# Nanobody substitutions against Limosilactobacillus flavodoxin

The target was flavodoxin from Limosilactobacillus.

Target sequence: MNTLILYDTLYGHNFELGNFIHQTLLPSAIFLSFKEALQVKLDSINLLILCPCTYGEGQLTAPEEKFYNYLCQFSVPRLVYYIAGVGDKNFGPAKFANAVNTFDHQLRQHGASPLASSLKIDYEDLPAAQQTVTDEITNFLRKGRDSNH

Starting nanobody, numbered sequentially along the chain: QVQLQESGGGLVAAGGSLRLSCAASGNISNIIIVGWYRQAPGKERELVASITSEGIAAYADSVKGRFTISRDNAKNTVYLAMASLKPEDTAVYYCAAADRDARYGSPSRPKGYNYWGQGTQVTVSS

Structure prediction before any mutation:
Amino acid sequence: MNTLILYDTLYGHNFELGNFIHQTLLPSAIFLSFKEALQVKLDSINLLILCPCTYGEGQLTAPEEKFYNYLCQFSVPRLVYYIAGVGDKNFGPAKFANAVNTFDHQLRQHGASPLASSLKIDYEDLPAAQQTVTDEITNFLRKGRDSNH
Amino acid sequence: QVQLQESGGGLVAAGGSLRLSCAASGNISNIIIVGWYRQAPGKERELVASITSEGIAAYADSVKGRFTISRDNAKNTVYLAMASLKPEDTAVYYCAAADRDARYGSPSRPKGYNYWGQGTQVTVSS
């Protein structure tokens, strides 16, 4: 299983989430910022985990937009993905963690399959969200082991 | 370690314009975001606009389309251009900044900022 975990962050919340996933659940994964993402050949990746930052009026950050545009070049029918992004509910529902929606839509358009529904997390709820993320990822990994028996 | 100095406040008629300046000095290389907050009498401070060190701006709904935040890196200064001013915009305006030590905050809340200016009064007459 070749796994890539990507984050972008302003206040460190999405780094904390991505690092938790990496250290606790997927220690063999490549863990990089979105700024570094184009260093990895996407066709070598089986599982893509995104912890995107949302800022401004609900937009992607510049590194996230570069990766978004990079994805537009590919069909990825064998890729599995999960998106869990930390945002701030005080910006309102239209803007809250909207990068999660943007990447979810794009990955589905290019043929990828989600391992679970994408998760928008308010920054104050990050500890509880770690348990949800753990449950979704471990359930996916368990199903893969059961299929190989 | 970071000092913020606001300027440009004053009295202006409704429909008028002002430009606020926030000059930063000291150990400024680690600043990740600068925000403008305002506080009217008897109210809590509220975010007006913010801009990241990479230039990404956000605005409160009440000022969107009328206010513009921008930065001049050569002068280490962030500006708030205010147009179509209304009496409801009357407040003390505060510049605020966060560095990497503000990790557990968010741009929408005052506790997400670890440096504050002294404030500049904006008064919009009817």

All structures and the effects of all sequence changes were inferred by computation, not measured.

## Step 1: R103W

R103, in the nanobody's CDR3, only grazed target Y11 and H13 before it became tryptophan. The substitution was predicted to be deleterious, and the starting sequence remained the working design. The variant could not be placed reliably on the target. A rigid indole may have been harder to accommodate than flexible arginine, though no contacts were available to confirm this.

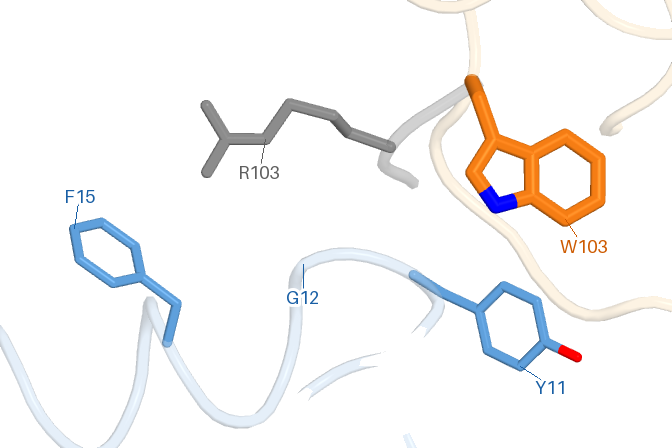
R103W beside target Y11, G12 and F15, with the old side chain in gray, the new one in orange and target residues in blue. The close-ups each come from a single predicted structure, whose polar contacts are dashed; the text counts only contacts that most of the models share.

## Step 2: Y59T, A98Y and G105S

In CDR2, the backbone of Y59 hydrogen-bonded to target E57. In CDR3, A98 rested against target Y11, and the backbone of G105 bonded to target H13. The three substitutions came out behind in the prediction and were dropped. No dependable binding mode emerged. Enlarging two small CDR3 residues could have crowded the interface, but the loss could not be assigned to any one change.

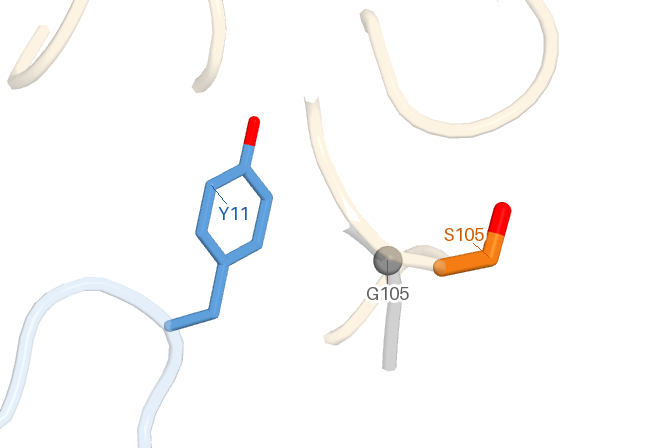
G105S near target Y11, overlaid on the earlier design's pose.

## Step 3: Y104G

The CDR3 residue Y104 made only marginal contact with target H13, E16 and Y123. Replacing it with glycine had a positive predicted effect, and this variant became the working design. G104 lightly brushed target Y11, H13 and Y123, so new contacts did not explain the gain. The ring had apparently contributed little, and glycine's backbone freedom may have let the loop settle more comfortably.

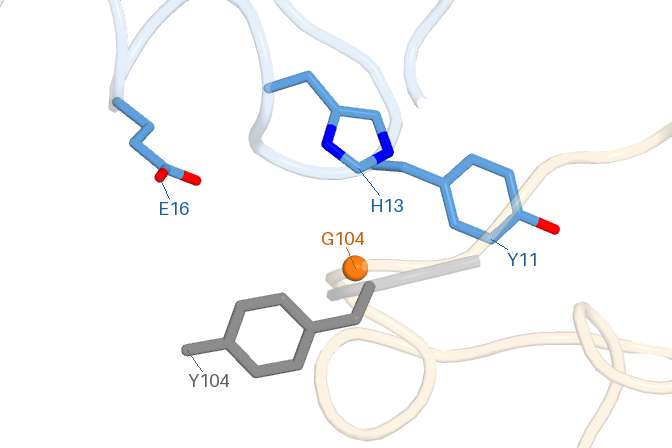
Y104G with target Y11, H13 and E16.

## Step 4: Y59F, G104N and S106L

The backbone of binder Y59 now bonded to target E57 and K95, while G104 had only glancing contacts. Binder S106 hydrogen-bonded to target D88 and lay against D88 and Y123. The set was predicted to be strongly deleterious and was discarded. The complex no longer had a reliable arrangement. Leucine cannot replace a serine hydroxyl as a partner for aspartate, and asparagine removed glycine's flexibility, but neither explanation was tested alone.

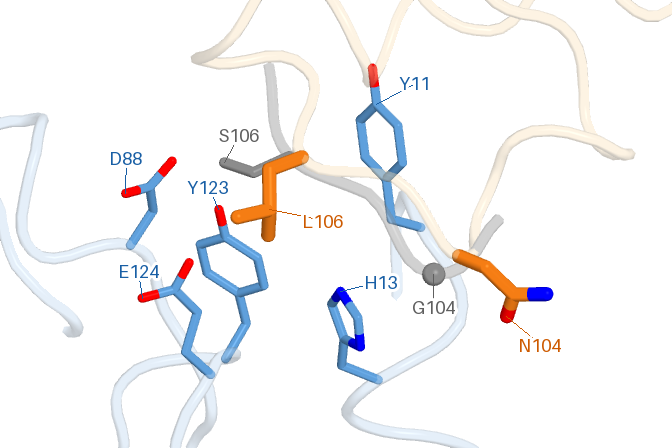
S106L and G104N overlaid on the earlier pose, with target Y11, H13, D88, Y123 and E124.

## Step 5: T52I, A58S and S108T

In CDR2, T52 sat against target L10 and Y55, and A58 against target G56. In CDR3, S108 hydrogen-bonded to target D88 and N90 and leaned on N90 and F91. This combination came out ahead in the prediction, and all three substitutions were carried forward.

I52 kept the same partners, offering a more hydrophobic surface to the leucine and tyrosine. S58 added contact with target Y55 and a hydrogen bond to the G56 backbone. T108 preserved both hydrogen bonds and also packed against D88, plausibly helped by its extra methyl group. Binder E54 gained a bond to the backbone of target A62. Any of these could have contributed.

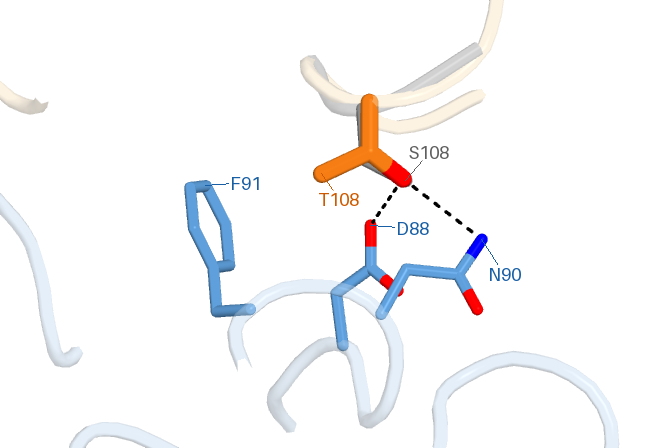
S108T among target D88, N90 and F91.

## Step 6: G104Y, T108S and R109K

By now, binder G104 shared a backbone-to-backbone hydrogen bond with target Y11. T108 engaged target D88, N90 and F91, and R109 barely reached target N90, Y123 and E124. The predicted effect of changing all three was strongly negative, so the working design stood. The variant's placement was uncertain. Restoring tyrosine at 104 reversed an earlier gain, making it a reasonable suspect, although the other two changes may have added to the loss.

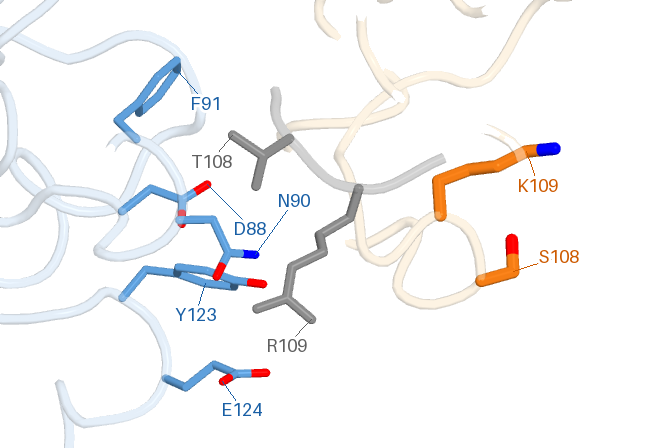
T108S and R109K overlaid on the earlier pose, with target D88, N90, F91, Y123 and E124.

## Step 7: R100E

R100, in CDR3, had no persistent contact with the target. Reversing its charge was predicted to be beneficial, and E100 joined the working design. The glutamate made no lasting contact either, although binder I56 picked up packing against target T61. The effect was presumably indirect, perhaps through loop shape or overall charge, and the contacts did not settle which.

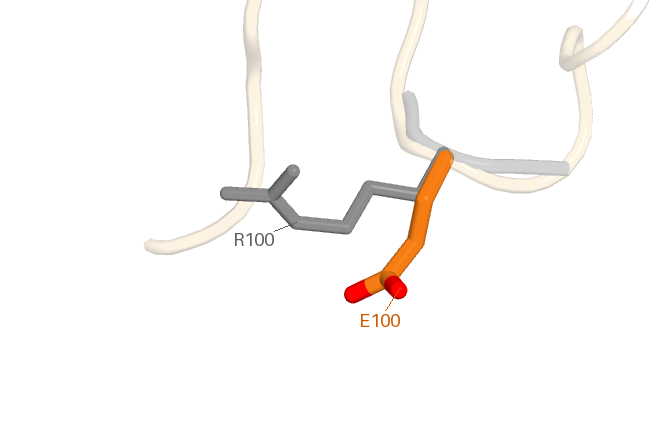
R100E, with no target residue close enough to be drawn.

## Step 8: I52L and G104L

Binder I52 lay against target L10 and Y55, and G104 held its backbone bond to target Y11. The double leucine variant fell behind in the prediction and was not kept. L52 retained both partners, while L104 kept the backbone bond and added packing on target H13 and E16. However, binder E54 and I56 lost target T61, and E54 lost its bond to the A62 backbone. One or both leucines may have shifted the nanobody, costing CDR2 more than CDR3 gained.

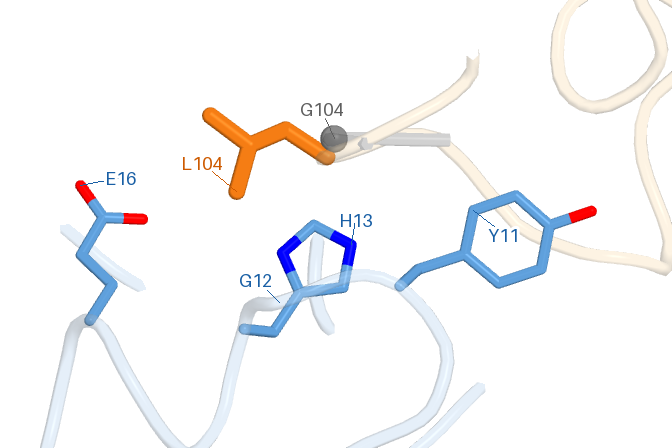
G104L with target Y11, G12, H13 and E16.

## Step 9: T108K

Binder T108 hydrogen-bonded to target D88 and N90 and packed against both, as well as F91. Lysine in its place was predicted to be deleterious, so threonine stayed. K108 bonded to the N90 backbone and still touched N90 and F91, but it lost D88 entirely. Despite its complementary charge, lysine was probably too long to meet an aspartate that a short hydroxyl side chain already reached.

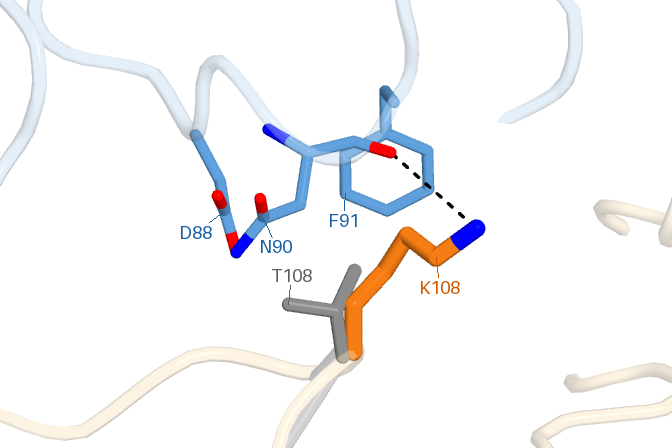
T108K beside target D88, N90 and F91.

## Step 10: I56L and Y113F

I56, in CDR2, rested on target Y55 and T61, while Y113, in CDR3, just skimmed target Y11. The pair had a positive predicted effect, and both entered the working design. L56 kept Y55 and exchanged T61 for target G56 and Q59. F113 remained peripheral, and binder R103 lost its packing on target G12. Leucine's different branching may have suited this target loop better, although its effect was not separated from that of Y113F.

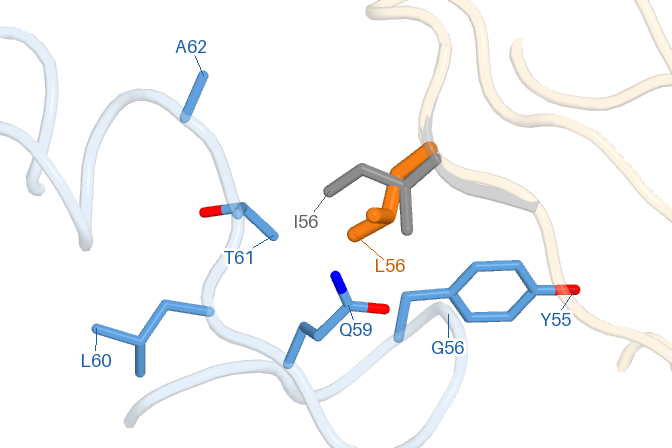
I56L against target Y55, G56, Q59, L60, T61 and A62.

## Step 11: S50D

S50, in CDR2, formed a hydrogen bond with target Y55. Aspartate at this position came out behind in the prediction, and serine was retained. D50 lost that bond and made only faint contact with target F91. Binder L56 also lost target G56, and S58 lost both its packing on Y55 and its bond to the G56 backbone. A carboxylate was probably costly to bury near two aromatic rings, and it appeared to unsettle the neighbouring CDR2 contacts.

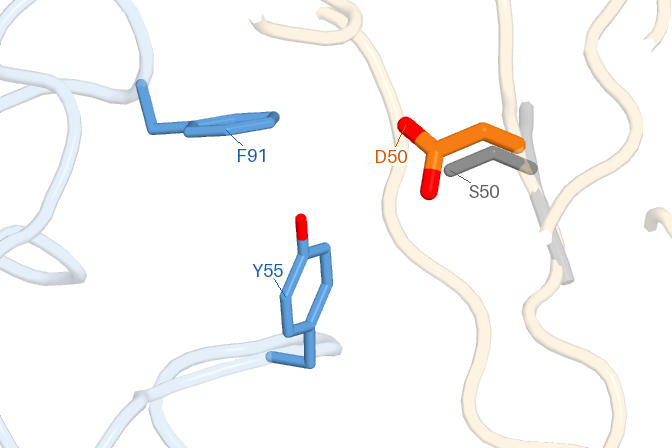
S50D with target Y55 and F91.

## Step 12: R103K, S106T and T108S

Within CDR3, R103 packed against target Y11, S106 bonded to target D88 and touched Y123, and T108 engaged target D88, N90 and F91. These conservative substitutions were together predicted to be strongly deleterious, and none was kept.

K103 still met Y11, and binder L47 gained contact with F91. T106 stayed against Y123 but no longer bonded to D88, while S108 kept its hydrogen bonds but stopped packing on D88. The weakened hold on this aspartate was the likeliest cause, suggesting that a hydroxyl's exact position mattered as well as its presence.

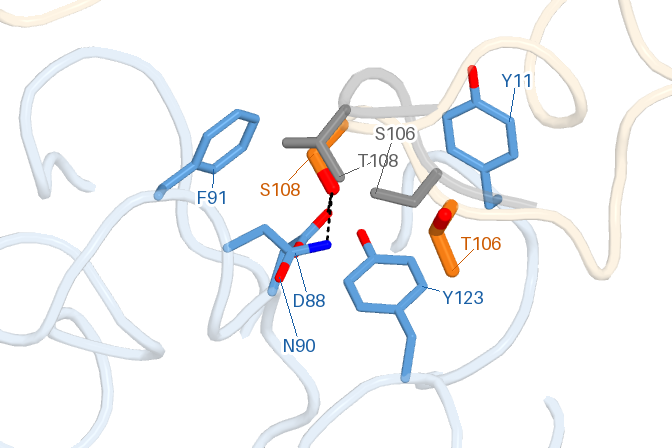
T108S and S106T with target Y11, D88, N90, F91 and Y123.

## Step 13: S29F, S50L and E54D

S29, in CDR1, had no lasting target contact. Binder S50 hydrogen-bonded to target Y55, and E54 touched target T61 and A62 and bonded to the A62 backbone. The prediction put this variant ahead, and it became the working design.

F29 made no steady contact, and the shorter D54 kept the A62 interactions without T61. L50 gave up the hydrogen bond and packed against target F91. Binder I33 and S58 lost target Y55, and L56 lost target G56. Both replacements tried at position 50 thus removed the same bond, but leucine offered a nonpolar surface to the phenylalanine. That may have compensated, although the gain belonged to the three substitutions jointly.

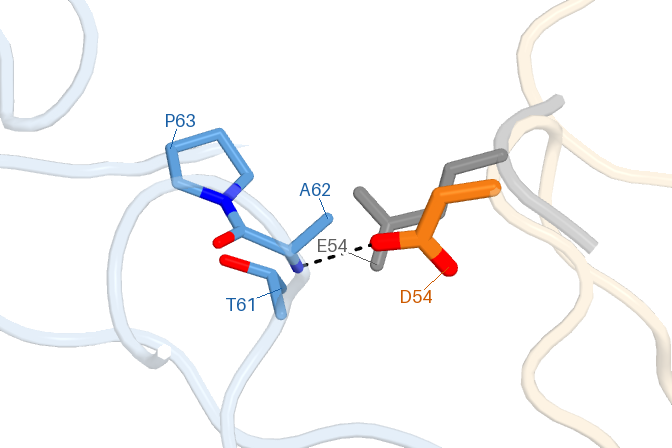
E54D beside target T61, A62 and P63.

## Step 14: I52V and G112F

Binder I52 packed against target L10 and Y55, and the backbone of G112, in CDR3, hydrogen-bonded to target Y11. The predicted effect was strongly negative, and the working design was unchanged. No trustworthy pose was obtained. A phenyl ring at 112 could have obstructed the close backbone approach to Y11, and valine may have filled its site less well, but the two effects could not be separated.

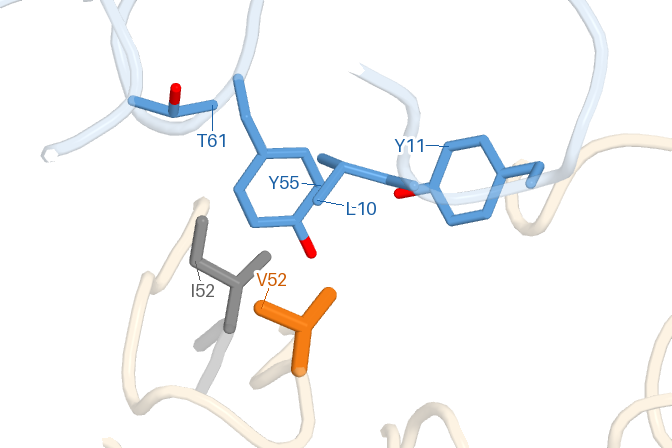
I52V with target L10, Y11, Y55 and T61.

## Step 15: S58P

At this stage, binder S58 simply rested against target G56. Proline was predicted to be highly deleterious and was rejected. P58 kept G56 and even added target F91, so the contacts did not account for the loss. Proline lacks an amide hydrogen and restricts the backbone, which may have strained the strand just before binder Y59, whose backbone bonded to target E57 and K95.

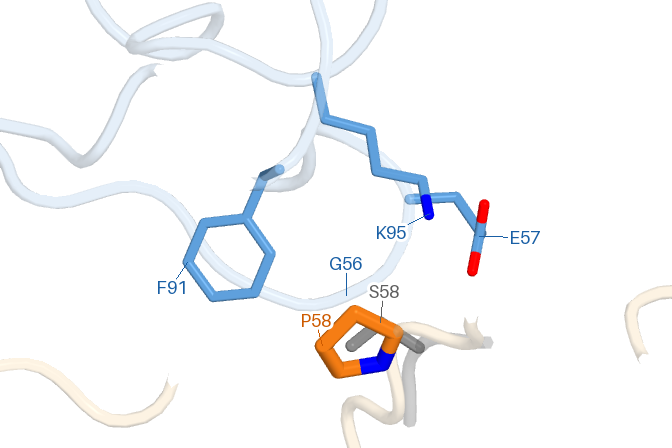
S58P with target G56, E57, F91 and K95.

## Step 16: I28T and L56I

I28, in CDR1, made no regular contact with the target, while binder L56 lay against target Y55 and Q59. The pair came out behind in the prediction and was not adopted. T28 also had no steady partner. I56 traded Q59 for target T61, and binder R109 gained a salt bridge to target E124. Together with step 10, this suggested a preference for leucine at 56, though both comparisons included a second substitution.

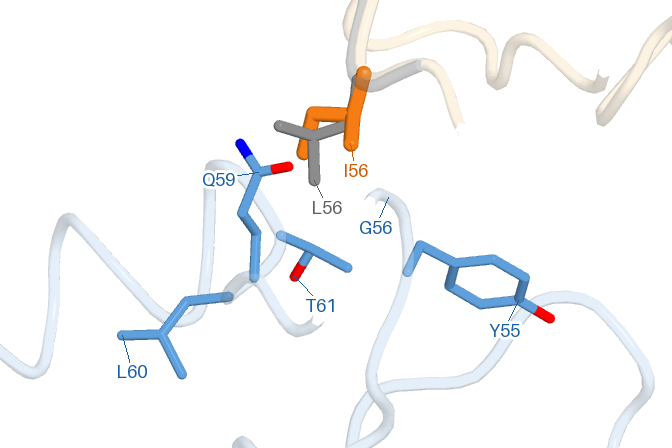
L56I against target Y55, G56, Q59, L60 and T61.

## The final design

The best design was the one from step 13. It came out far ahead of the start in the prediction, with a confidently modelled interface. It carried S29F, S50L, T52I, E54D, I56L, A58S, R100E, Y104G, S108T and Y113F.

Final sequence: QVQLQESGGGLVAAGGSLRLSCAASGNIFNIIIVGWYRQAPGKERELVALIISDGLASYADSVKGRFTISRDNAKNTVYLAMASLKPEDTAVYYCAAADEDARGGSPTRPKGFNYWGQGTQVTVSS

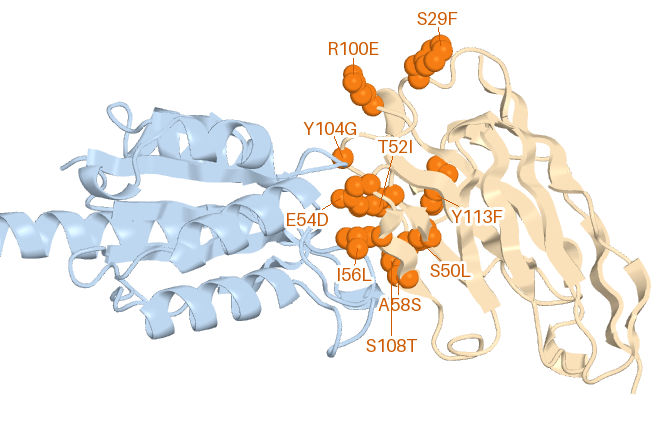
The whole final complex, with the target in pale blue, the binder in pale orange and side chains that differ from the start as orange spheres.

## What the predictions favored against this target

Target Y11 was a hub, packed by binder I33, A102, R103 and P107 and hydrogen-bonded by the backbones of G104 and G112. The backbone of G105 bonded to target H13. The predictions favored glycine at 104, and variants that replaced G105 or G112 fell behind, though always with other changes. Target D88 and N90 were best served by short hydroxyl side chains, with serine at 106 and threonine at 108.

In CDR2, the favored design placed aliphatic side chains on the target's hydrophobic residues: L50 on F91, I52 on L10 and Y55, and L56 on Y55 and Q59. CDR1 added I32 against target L10. Polar contacts completed the site, with binder D54 bonding to the target A62 backbone, the Y59 backbone to target E57 and K95, and K64 forming a salt bridge with E57. Away from the contacts, glutamate was preferred to arginine at 100.

The clearest things to avoid, each tested alone, were aspartate at 50, proline at 58, tryptophan at 103 and lysine at 108. Added contacts did not reliably improve the prediction, particularly when they came with a weaker hold on target D88 or a disturbed CDR2.